How does an antibody grip a small surface where greasy side chains lie beside positive charges and backbone groups that need hydrogen-bond partners? That is the problem posed by this site on a WYL domain-containing protein from Paenibacillaceae. All structures and binding effects here are computed predictions, not experimental findings.

The target sequence is: MPDKYIGQVIQIIYQDAKGIITKRIIRVWKIVDGKAIAYDFDKKARRPFRVDRILAVRPVGNPYAS

The starting antibody Fv is: VH: QVQLQESGPGLVKPSETLSLTCTVSGGSISSSSYAWGWIRQPPGKGLEWIGSIYYGRSTYYNPSLKSRVTISVDTSKNQFSLKMNSMTAADTAVYYCARLSKSYDYSSGISTGRYFEYWGQGTLVTVSS VL: QSALTQPPSVSGAPGQRVAISCTGSSANIGGGQLVHWYQQLPRTAPKLLIYGNSNRPSGVPDRFSGSQSGTSASLVITGLQPEDEADYFCQSLEFDSIYQVFGTGTKVTVL

Structure prediction before any mutation:
Amino acid sequence: MPDKYIGQVIQIIYQDAKGIITKRIIRVWKIVDGKAIAYDFDKKARRPFRVDRILAVRPVGNPYAS
Amino acid sequence: QVQLQESGPGLVKPSETLSLTCTVSGGSISSSSYAWGWIRQPPGKGLEWIGSIYYGRSTYYNPSLKSRVTISVDTSKNQFSLKMNSMTAADTAVYYCARLSKSYDYSSGISTGRYFEYWGQGTLVTVSS
Amino acid sequence: QSALTQPPSVSGAPGQRVAISCTGSSANIGGGQLVHWYQQLPRTAPKLLIYGNSNRPSGVPDRFSGSQSGTSASLVITGLQPEDEADYFCQSLEFDSIYQVFGTGTKVTVL
Repeated sequence: MPDKYIGQVIQIIYQDAKGIITKRIIRVWKIVDGKAIAYDFDKKARRPFRVDRILAVRPVGNPYAS
Repeated sequence: QVQLQESGPGLVKPSETLSLTCTVSGGSISSSSYAWGWIRQPPGKGLEWIGSIYYGRSTYYNPSLKSRVTISVDTSKNQFSLKMNSMTAADTAVYYCARLSKSYDYSSGISTGRYFEYWGQGTLVTVSS
Repeated sequence: QSALTQPPSVSGAPGQRVAISCTGSSANIGGGQLVHWYQQLPRTAPKLLIYGNSNRPSGVPDRFSGSQSGTSASLVITGLQPEDEADYFCQSLEFDSIYQVFGTGTKVTVL
């Protein structure tokens, strides 16, 4: 996860430990030990995301804006 | 350093199933950082992505081919394979296997996306009636 | 279904500059997906030339450069050499379908 996305709301394509690929909307707070610590808007909780399991990233606007 | 080589028949009859194998050397197919893909090129034409297999064996296919394509991995042989059913003359092409890169470069902090970093030499498959 | 659109051909004399466009849409390049470029010499496999819009792998001369703006990308070859005569393909991702999309291809002819 590039440093330029820290603090931004992004959409990711994420592959979980079981190999299931999903799309998530997150806000990354920091990257530590190969994990992005982020707020997961679908789960409404802060969660770690392994950086090596992020398949693609695209910026989105703030999902709470207007 | 990483090398990929396609193997399989060069001639397939119409309606039959194509089966190709890609042997990976100089690296492990089991890496969670990479994905593995098949691309084809009809003679004199452009590149067409067939599909890719990711860590954990999730697959994604070109929608126009999805109904007749299967990609699988054999970790014990360090290989991945393509099966394509119901071959027709329109499927005559050079078939390439390739490794998809990591989507993120942790050392630089830059998202690099997925690109086909290493390619096999290609194998011509002719579908002849 | 979607392909990235490239001119079918461009040409230049040795030493000249040529540029190859790669036009996508909001579903791929315009939506923030990176662009990669491949060189395919006659009767050979494609070879990675540019990745992540503008990065050159080791061994690729700096006369090859890439850029992206809006829904389009560009590959520029300066100081054109006879060995640059090849087909060039761009590639990106359609994010929503996780579909690897190639450009239509451009033949570069060295005059």

Numbering is sequential along each chain. Binder residues carry VH or VL, and all others belong to the target.

At the start, VL Phe95 lies across the target strands bearing Gln11 to Ile13 and Ala56 to Arg58. VL Asp96 forms salt bridges with Lys23 and Arg58, VL Ile98 meets Ile13, and VL Gln33 hydrogen-bonds to the Val57 backbone. In CDR-H2, VH Tyr54 rests against Leu55, while VH Ser58 and VH Tyr60 touch Ile21.

The first design combines VH Ser32 to Lys with VL Phe95 to Asp, and the predicted effect on binding is strongly unfavorable. VH Ser32 only grazes Asp52, whereas VL Phe95 covers a broad, largely nonpolar patch. A small, charged side chain probably suits that patch poorly, but the variant cannot be placed reliably, and neither mutation is tested alone. The starting design stays.

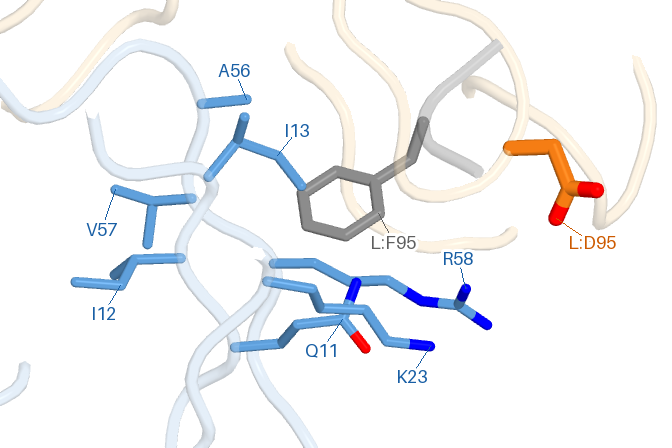
VL Phe95 to Asp near target Ile13, Ala56 and Arg58, with the old side chain gray, the new one orange and target residues blue. In every panel, a dashed line is a polar contact in that particular model; some don't hold up in repeat predictions, and the text doesn't count them.

For VH Tyr55 to Phe with VH Tyr104 to Phe, the computed call is about the same binding. VH residue 55 keeps its hydrogen bond to Gln15, which uses its backbone and needs no hydroxyl. VH residue 104 has no lasting contact either way. Both hydroxyls seem dispensable at this stage, but the mutations are not kept.

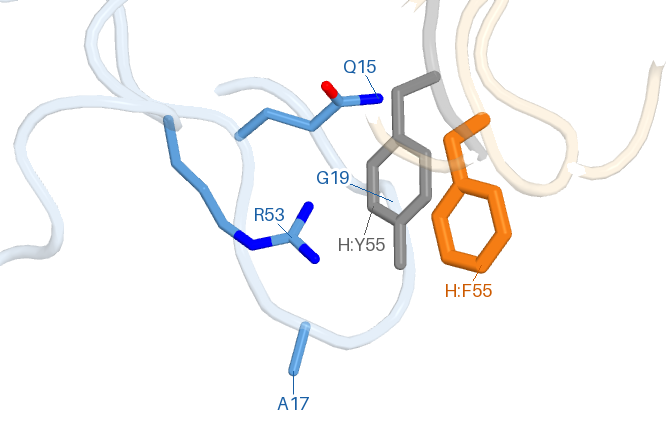
VH Tyr55 to Phe beside target Gln15, Ala17, Gly19 and Arg53.

In the design with VH Ile110 to Phe and VH Thr112 to Pro, predicted recognition of the target is better. Neither original CDR-H3 residue engages the target steadily. Now VH Phe110 reaches Met1, Pro2 and Val51, and VH Pro112 settles against Ala56 and Val57. Both plausibly help by burying nonpolar surface, and proline may also stiffen the loop. This becomes the best design so far.

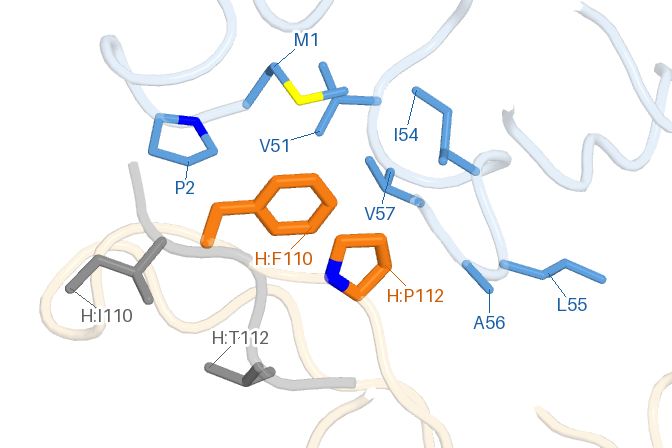
VH Ile110 to Phe and VH Thr112 to Pro, with target Met1, Pro2, Val51, Ala56 and Val57.

With VH Tyr60 to Ile, VH Gly109 to Ser and VL Gly31 to Asp, the modelled binding outlook is positive. VH Ile60 preserves the contact with Ile21, while VH Ser109 gives up the glycine's faint touch on Pro2. VL Asp31 forms a salt bridge with Arg58, which glycine only skims. Elsewhere, VH Tyr104 gains a hydrogen bond to the Asp52 backbone, and VH Tyr106 meets Met1 and Pro2 as VH Phe110 leaves Pro2. The charge pair is an appealing explanation, though its share is unknown. All three mutations are carried forward.

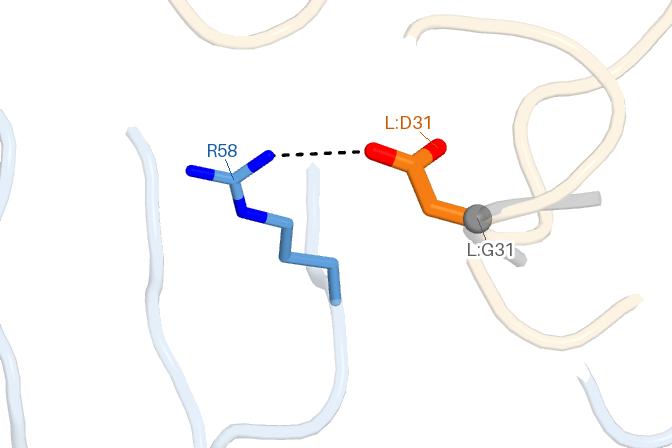
VL Gly31 to Asp beside target Arg58.

Once VH Ile60 to Tyr, VH Arg114 to Phe and VL Glu94 to Asp are introduced, the predicted interaction weakens. VH Tyr60 still touches Ile21 and adds a hydrogen bond to its backbone, VH Phe114 lies against Leu55, and VL residue 94 remains uninvolved. However, VH Tyr54 loses Leu55 and VH Tyr104 loses Asp52. These losses may outweigh the gains, and the design is set aside.

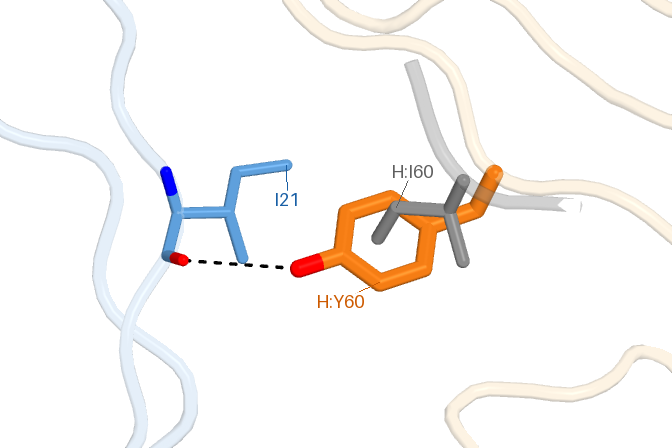
VH Ile60 to Tyr beside target Ile21.

Compared with the best design so far, VH Tyr54 to Glu, VH Lys102 to Arg and VL Phe95 to Tyr produce much looser predicted binding. VH Glu54 abandons Ile21 and Leu55, nonpolar partners ill suited to a carboxylate. VH Arg102 lacks the lysine's hydrogen bond to the Asp52 backbone. VL Tyr95 gains a hydrogen bond to Gln11 but loses Ile12 and Lys23. The whole binder also shifts, making blame hard to divide, and nothing is kept.

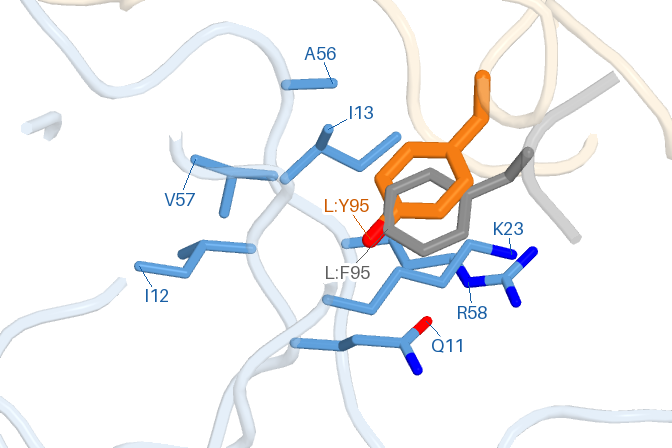
VL Phe95 to Tyr among target Gln11, Ile12, Ile13, Lys23 and Arg58.

The next design pairs VH Tyr54 to Thr with VH Tyr55 to Gln, and the prediction is unfavorable. VH Thr54 merely brushes Gln15 instead of covering Ile21 and Leu55, and VH Gln55 loses the backbone hydrogen bond to Gln15. Farther away, VH Ser111 lets go of Val57. The aromatic rings may help seat more than their own loop, and both stay.

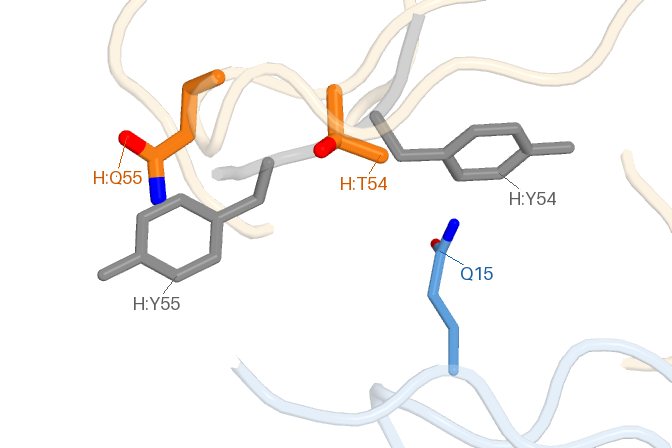
VH Tyr54 to Thr and VH Tyr55 to Gln near target Gln15, with the old binder laid onto the new pose.

For VH Phe110 to Tyr with VL Phe95 to Leu, the computed call is far worse. In the best design so far, VH Phe110 now lies against Tyr5, Val57, Arg58 and Pro59, so both phenylalanines touch the same target strand. A hydroxyl could be costly to bury, and leucine offers less flat surface than a ring. Without a trustworthy pose for the variant, these remain guesses. Both mutations are dropped.

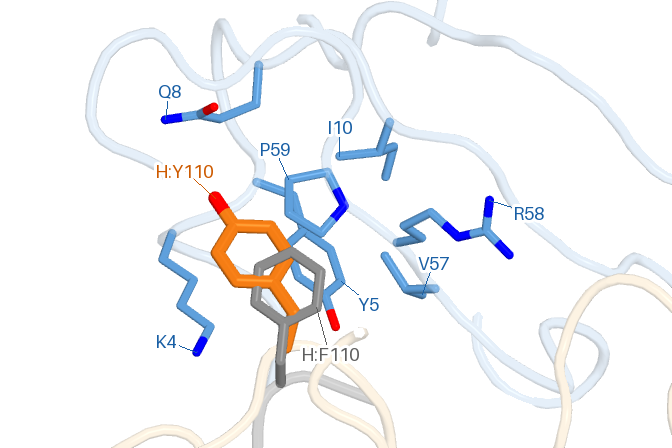
VH Phe110 to Tyr near target Tyr5, Ile10, Val57, Arg58 and Pro59.

In the design with VH Phe110 to Leu and VL Gly30 to Ala, modelled recognition is much poorer. VH Leu110 leaves the patch around Tyr5 and Val57 and only grazes Pro2, while VL residue 30 makes no steady contact in either form. Losing the ring is the likelier cause, suggesting that greasiness alone is insufficient, although alanine could also disturb its loop. Neither mutation is retained.

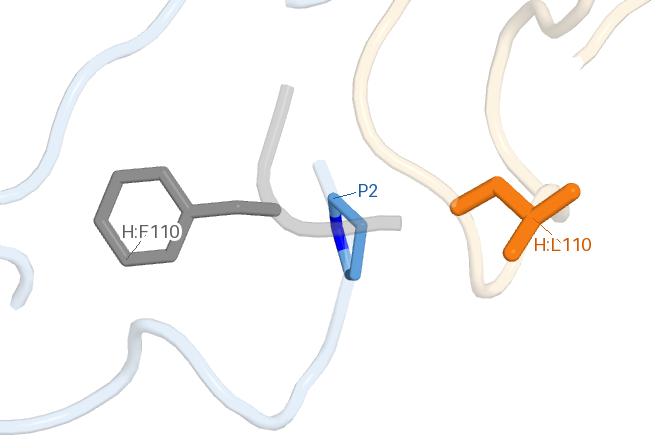
VH Phe110 to Leu near target Pro2, with the old binder laid onto the new pose.

With VH Tyr54 to Gly and VL Asp31 to Glu, the predicted binding outlook is negative. VL Glu31 keeps the salt bridge to Arg58, so either acid can reach it. VH Gly54 has no side chain to cover Ile21 and Leu55, and nearby VH Tyr55 and VH Ser58 lose their hydrogen bonds to Gln15 and Gly19. This points to a loosened CDR-H2, and the design is discarded.

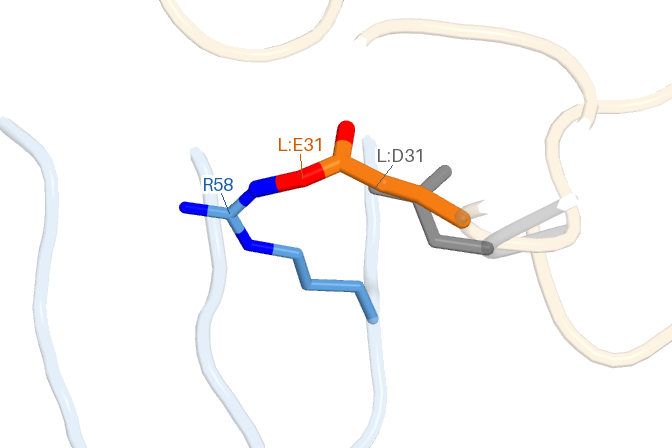
VL Asp31 to Glu beside target Arg58.

Once VH Tyr106 to Ala and VL Phe95 to Glu are introduced, the computed interaction weakens sharply. One mutation removes the ring that meets Met1 and Pro2, and the other puts a charge where a ring covers Ile13, Ala56 and Val57. Either could cost nonpolar burial, but no dependable pose emerges to show how. Both rings stay.

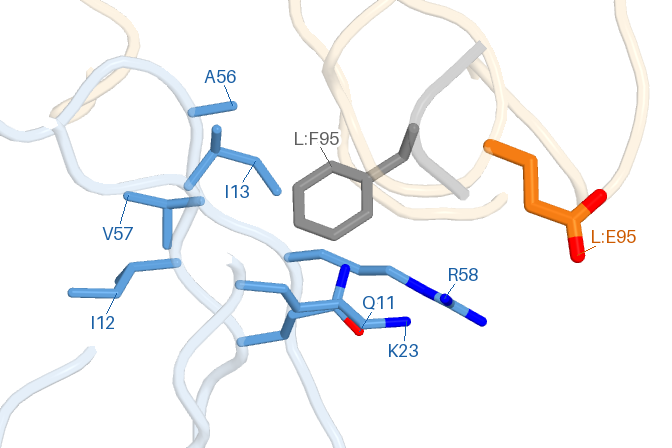
VL Phe95 to Glu among target Ile13, Lys23, Ala56, Val57 and Arg58.

Against the best design so far, VH Tyr106 to Phe and VL Leu93 to Pro produce far looser predicted binding. Beforehand, VH Tyr106 contacts Met1 and Pro2, and VL Leu93 only skims Ile13 and Ala56. The variant's placement is too uncertain for contacts to explain the loss. Proline might distort the loop carrying VL Phe95, though the missing hydroxyl cannot be excluded. The pair is dropped.

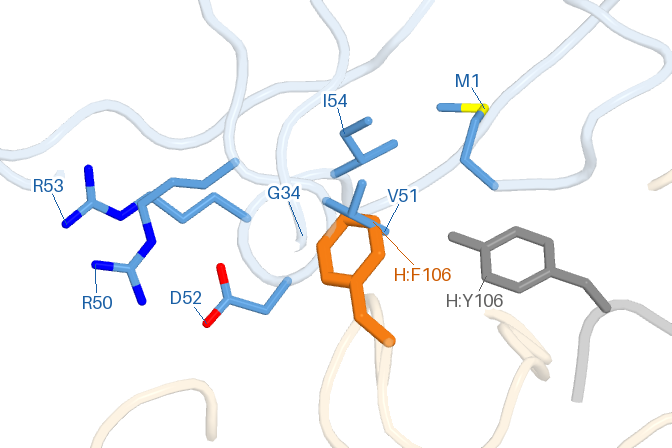
VH Tyr106 to Phe near target Met1, Val51 and Asp52, with the variant laid onto the earlier design's pose.

Another design joins VH Tyr54 to His with VH Tyr104 to His, and the predicted effect is unfavorable. VH His54 loses Ile21 and scarcely reaches Leu55, while VH His104 gives up Asp52 for a glancing contact with Met1. The binder shifts, and VH Lys102 also loses its hydrogen bond to Asp52. Smaller, more polar rings appear to be poor substitutes at one or both positions, so the tyrosines remain.

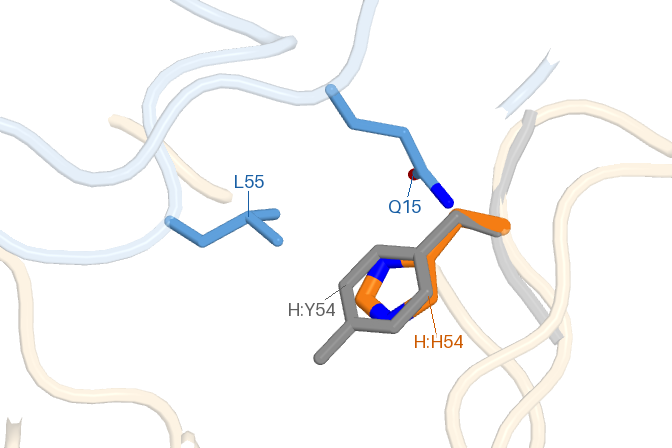
VH Tyr54 to His near target Gln15 and Leu55, with the old binder laid onto the new pose.

For VH Arg114 to Phe with VL Glu94 to Asp, the computed call is better. VH Phe114 presses against Leu55, which arginine hardly reaches, and VL Asp94, like the glutamate, has no steady contact. VH Tyr55 now leans on Gln15 and Leu55, and VH Tyr54 takes over the backbone hydrogen bond to Gln15, although VH Tyr104 loses Asp52. Fuller burial of Leu55 plausibly explains the gain, and this becomes the best design so far. The same pair fares worse when VH Ile60 to Tyr accompanies it, which singles out that tyrosine as the earlier liability.

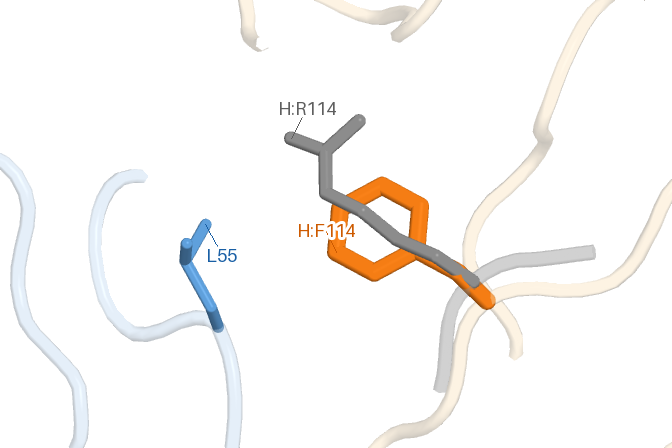
VH Arg114 to Phe beside target Leu55.

In the design with VH Ile60 to Tyr and VL Gln100 to Tyr, predicted recognition is much poorer. VH Tyr60 keeps Ile21 and hydrogen-bonds to its backbone, while VL residue 100 has no lasting contact either way. Yet VH Tyr54 loses its bond to Gln15, VH Tyr55 leaves Leu55, and VH Arg57 loses its bond to the Ala17 backbone. The bulkier VH Tyr60 may unseat its own loop. Neither mutation is kept.

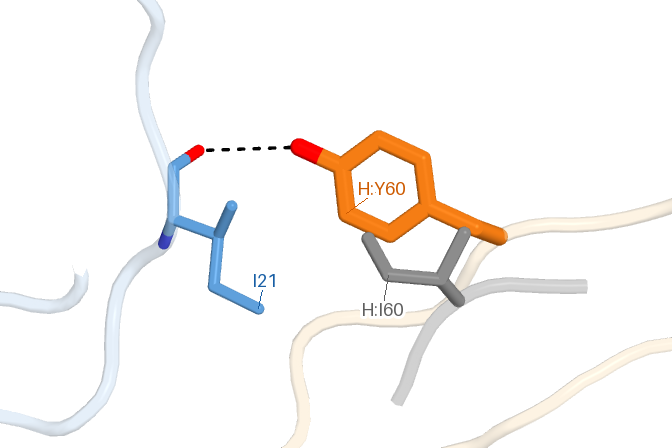
VH Ile60 to Tyr with target Ile21.

With VH Ile60 to Tyr, VL Asp31 to Gly and VL Gln100 to Tyr, the modelled binding outlook is strongly negative. VH Tyr60 still meets Ile21 and VL Tyr100 remains unengaged, but the same CDR-H2 contacts disappear, along with the salt bridge from VL Asp31 to Arg58. Since the two tyrosines already fare very badly together, the salt bridge's own worth is unresolved. The design is set aside.

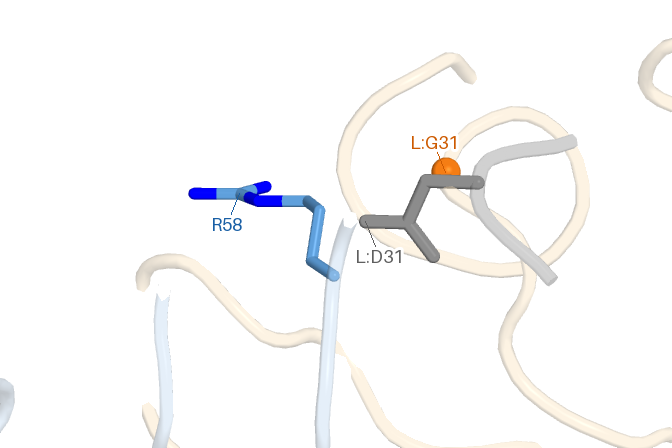
VL Asp31 to Gly beside target Arg58.

Once VH Thr59 to Ala and VH Ile60 to Tyr are introduced, the predicted interaction weakens. VH residue 59 has no steady contact in either form, and VH Tyr60 retains Ile21. VH Tyr54 again loses its bond to Gln15, and VH Tyr55 leaves Gln15 and Leu55, consistent with an unseated loop. The loss is milder than in the designs containing VL Tyr100, hinting that this residue carries a further cost. Both mutations are dropped.

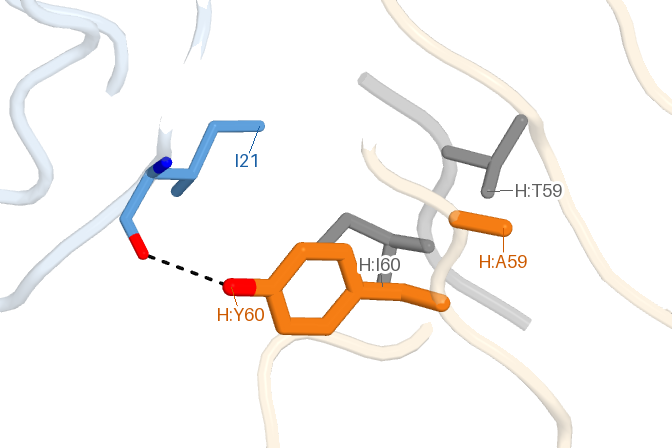
VH Ile60 to Tyr and VH Thr59 to Ala near target Ile21.

The best design overall is the one that adds only VH Arg114 to Phe and VL Glu94 to Asp to the mutations already retained: VH Tyr60 to Ile, VH Gly109 to Ser, VH Ile110 to Phe, VH Thr112 to Pro and VL Gly31 to Asp. It is predicted to bind far better than the start, and its interface is modelled with moderate confidence.

Its sequence is: VH: QVQLQESGPGLVKPSETLSLTCTVSGGSISSSSYAWGWIRQPPGKGLEWIGSIYYGRSTIYNPSLKSRVTISVDTSKNQFSLKMNSMTAADTAVYYCARLSKSYDYSSSFSPGFYFEYWGQGTLVTVSS VL: QSALTQPPSVSGAPGQRVAISCTGSSANIGDGQLVHWYQQLPRTAPKLLIYGNSNRPSGVPDRFSGSQSGTSASLVITGLQPEDEADYFCQSLDFDSIYQVFGTGTKVTVL

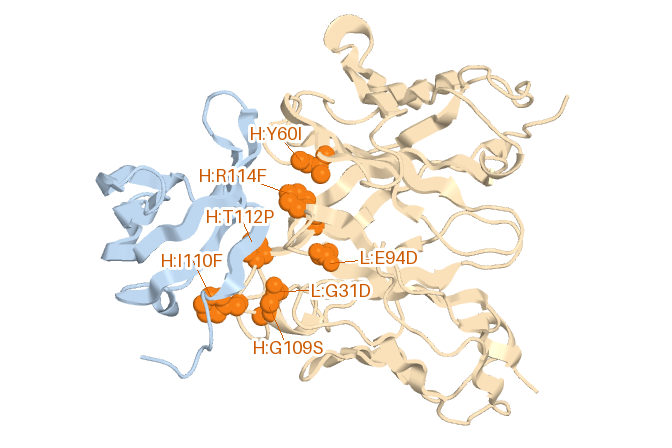
The whole final complex, with the target pale blue, the binder pale orange and side chains that differ from the start as orange spheres.

The predictions favor a binder that covers the target strand from Leu55 to Pro59 with rings. VL Phe95 spans from that strand to Ile13, VH Phe110 reaches from it to Tyr5 and Ile10, and VH Pro112 meets Ala56. VH Tyr54, VH Tyr55 and VH Phe114 gather around Leu55. Beyond this core, a compact nonpolar side chain, VH Ile60, suits Ile21, and VH Tyr106 covers Met1 and Pro2.

The favored polar contacts pair the acids VL Asp31 and VL Asp96 with Arg58. They also satisfy the target's backbone, with VH Arg57 bonding to Ala17, VH Ser58 to Gly19, and VH Ser111 and VL Gln33 to Val57.

The predictions discourage replacing VL Phe95, VH Phe110 or VH Tyr54 with smaller or more polar residues, and introducing VL Pro93 or VL Tyr100, although each of these is tested only alongside other mutations. The most direct warning concerns tyrosine at VH position 60, where even an added hydrogen bond does not appear to repay the contacts its neighbors lose.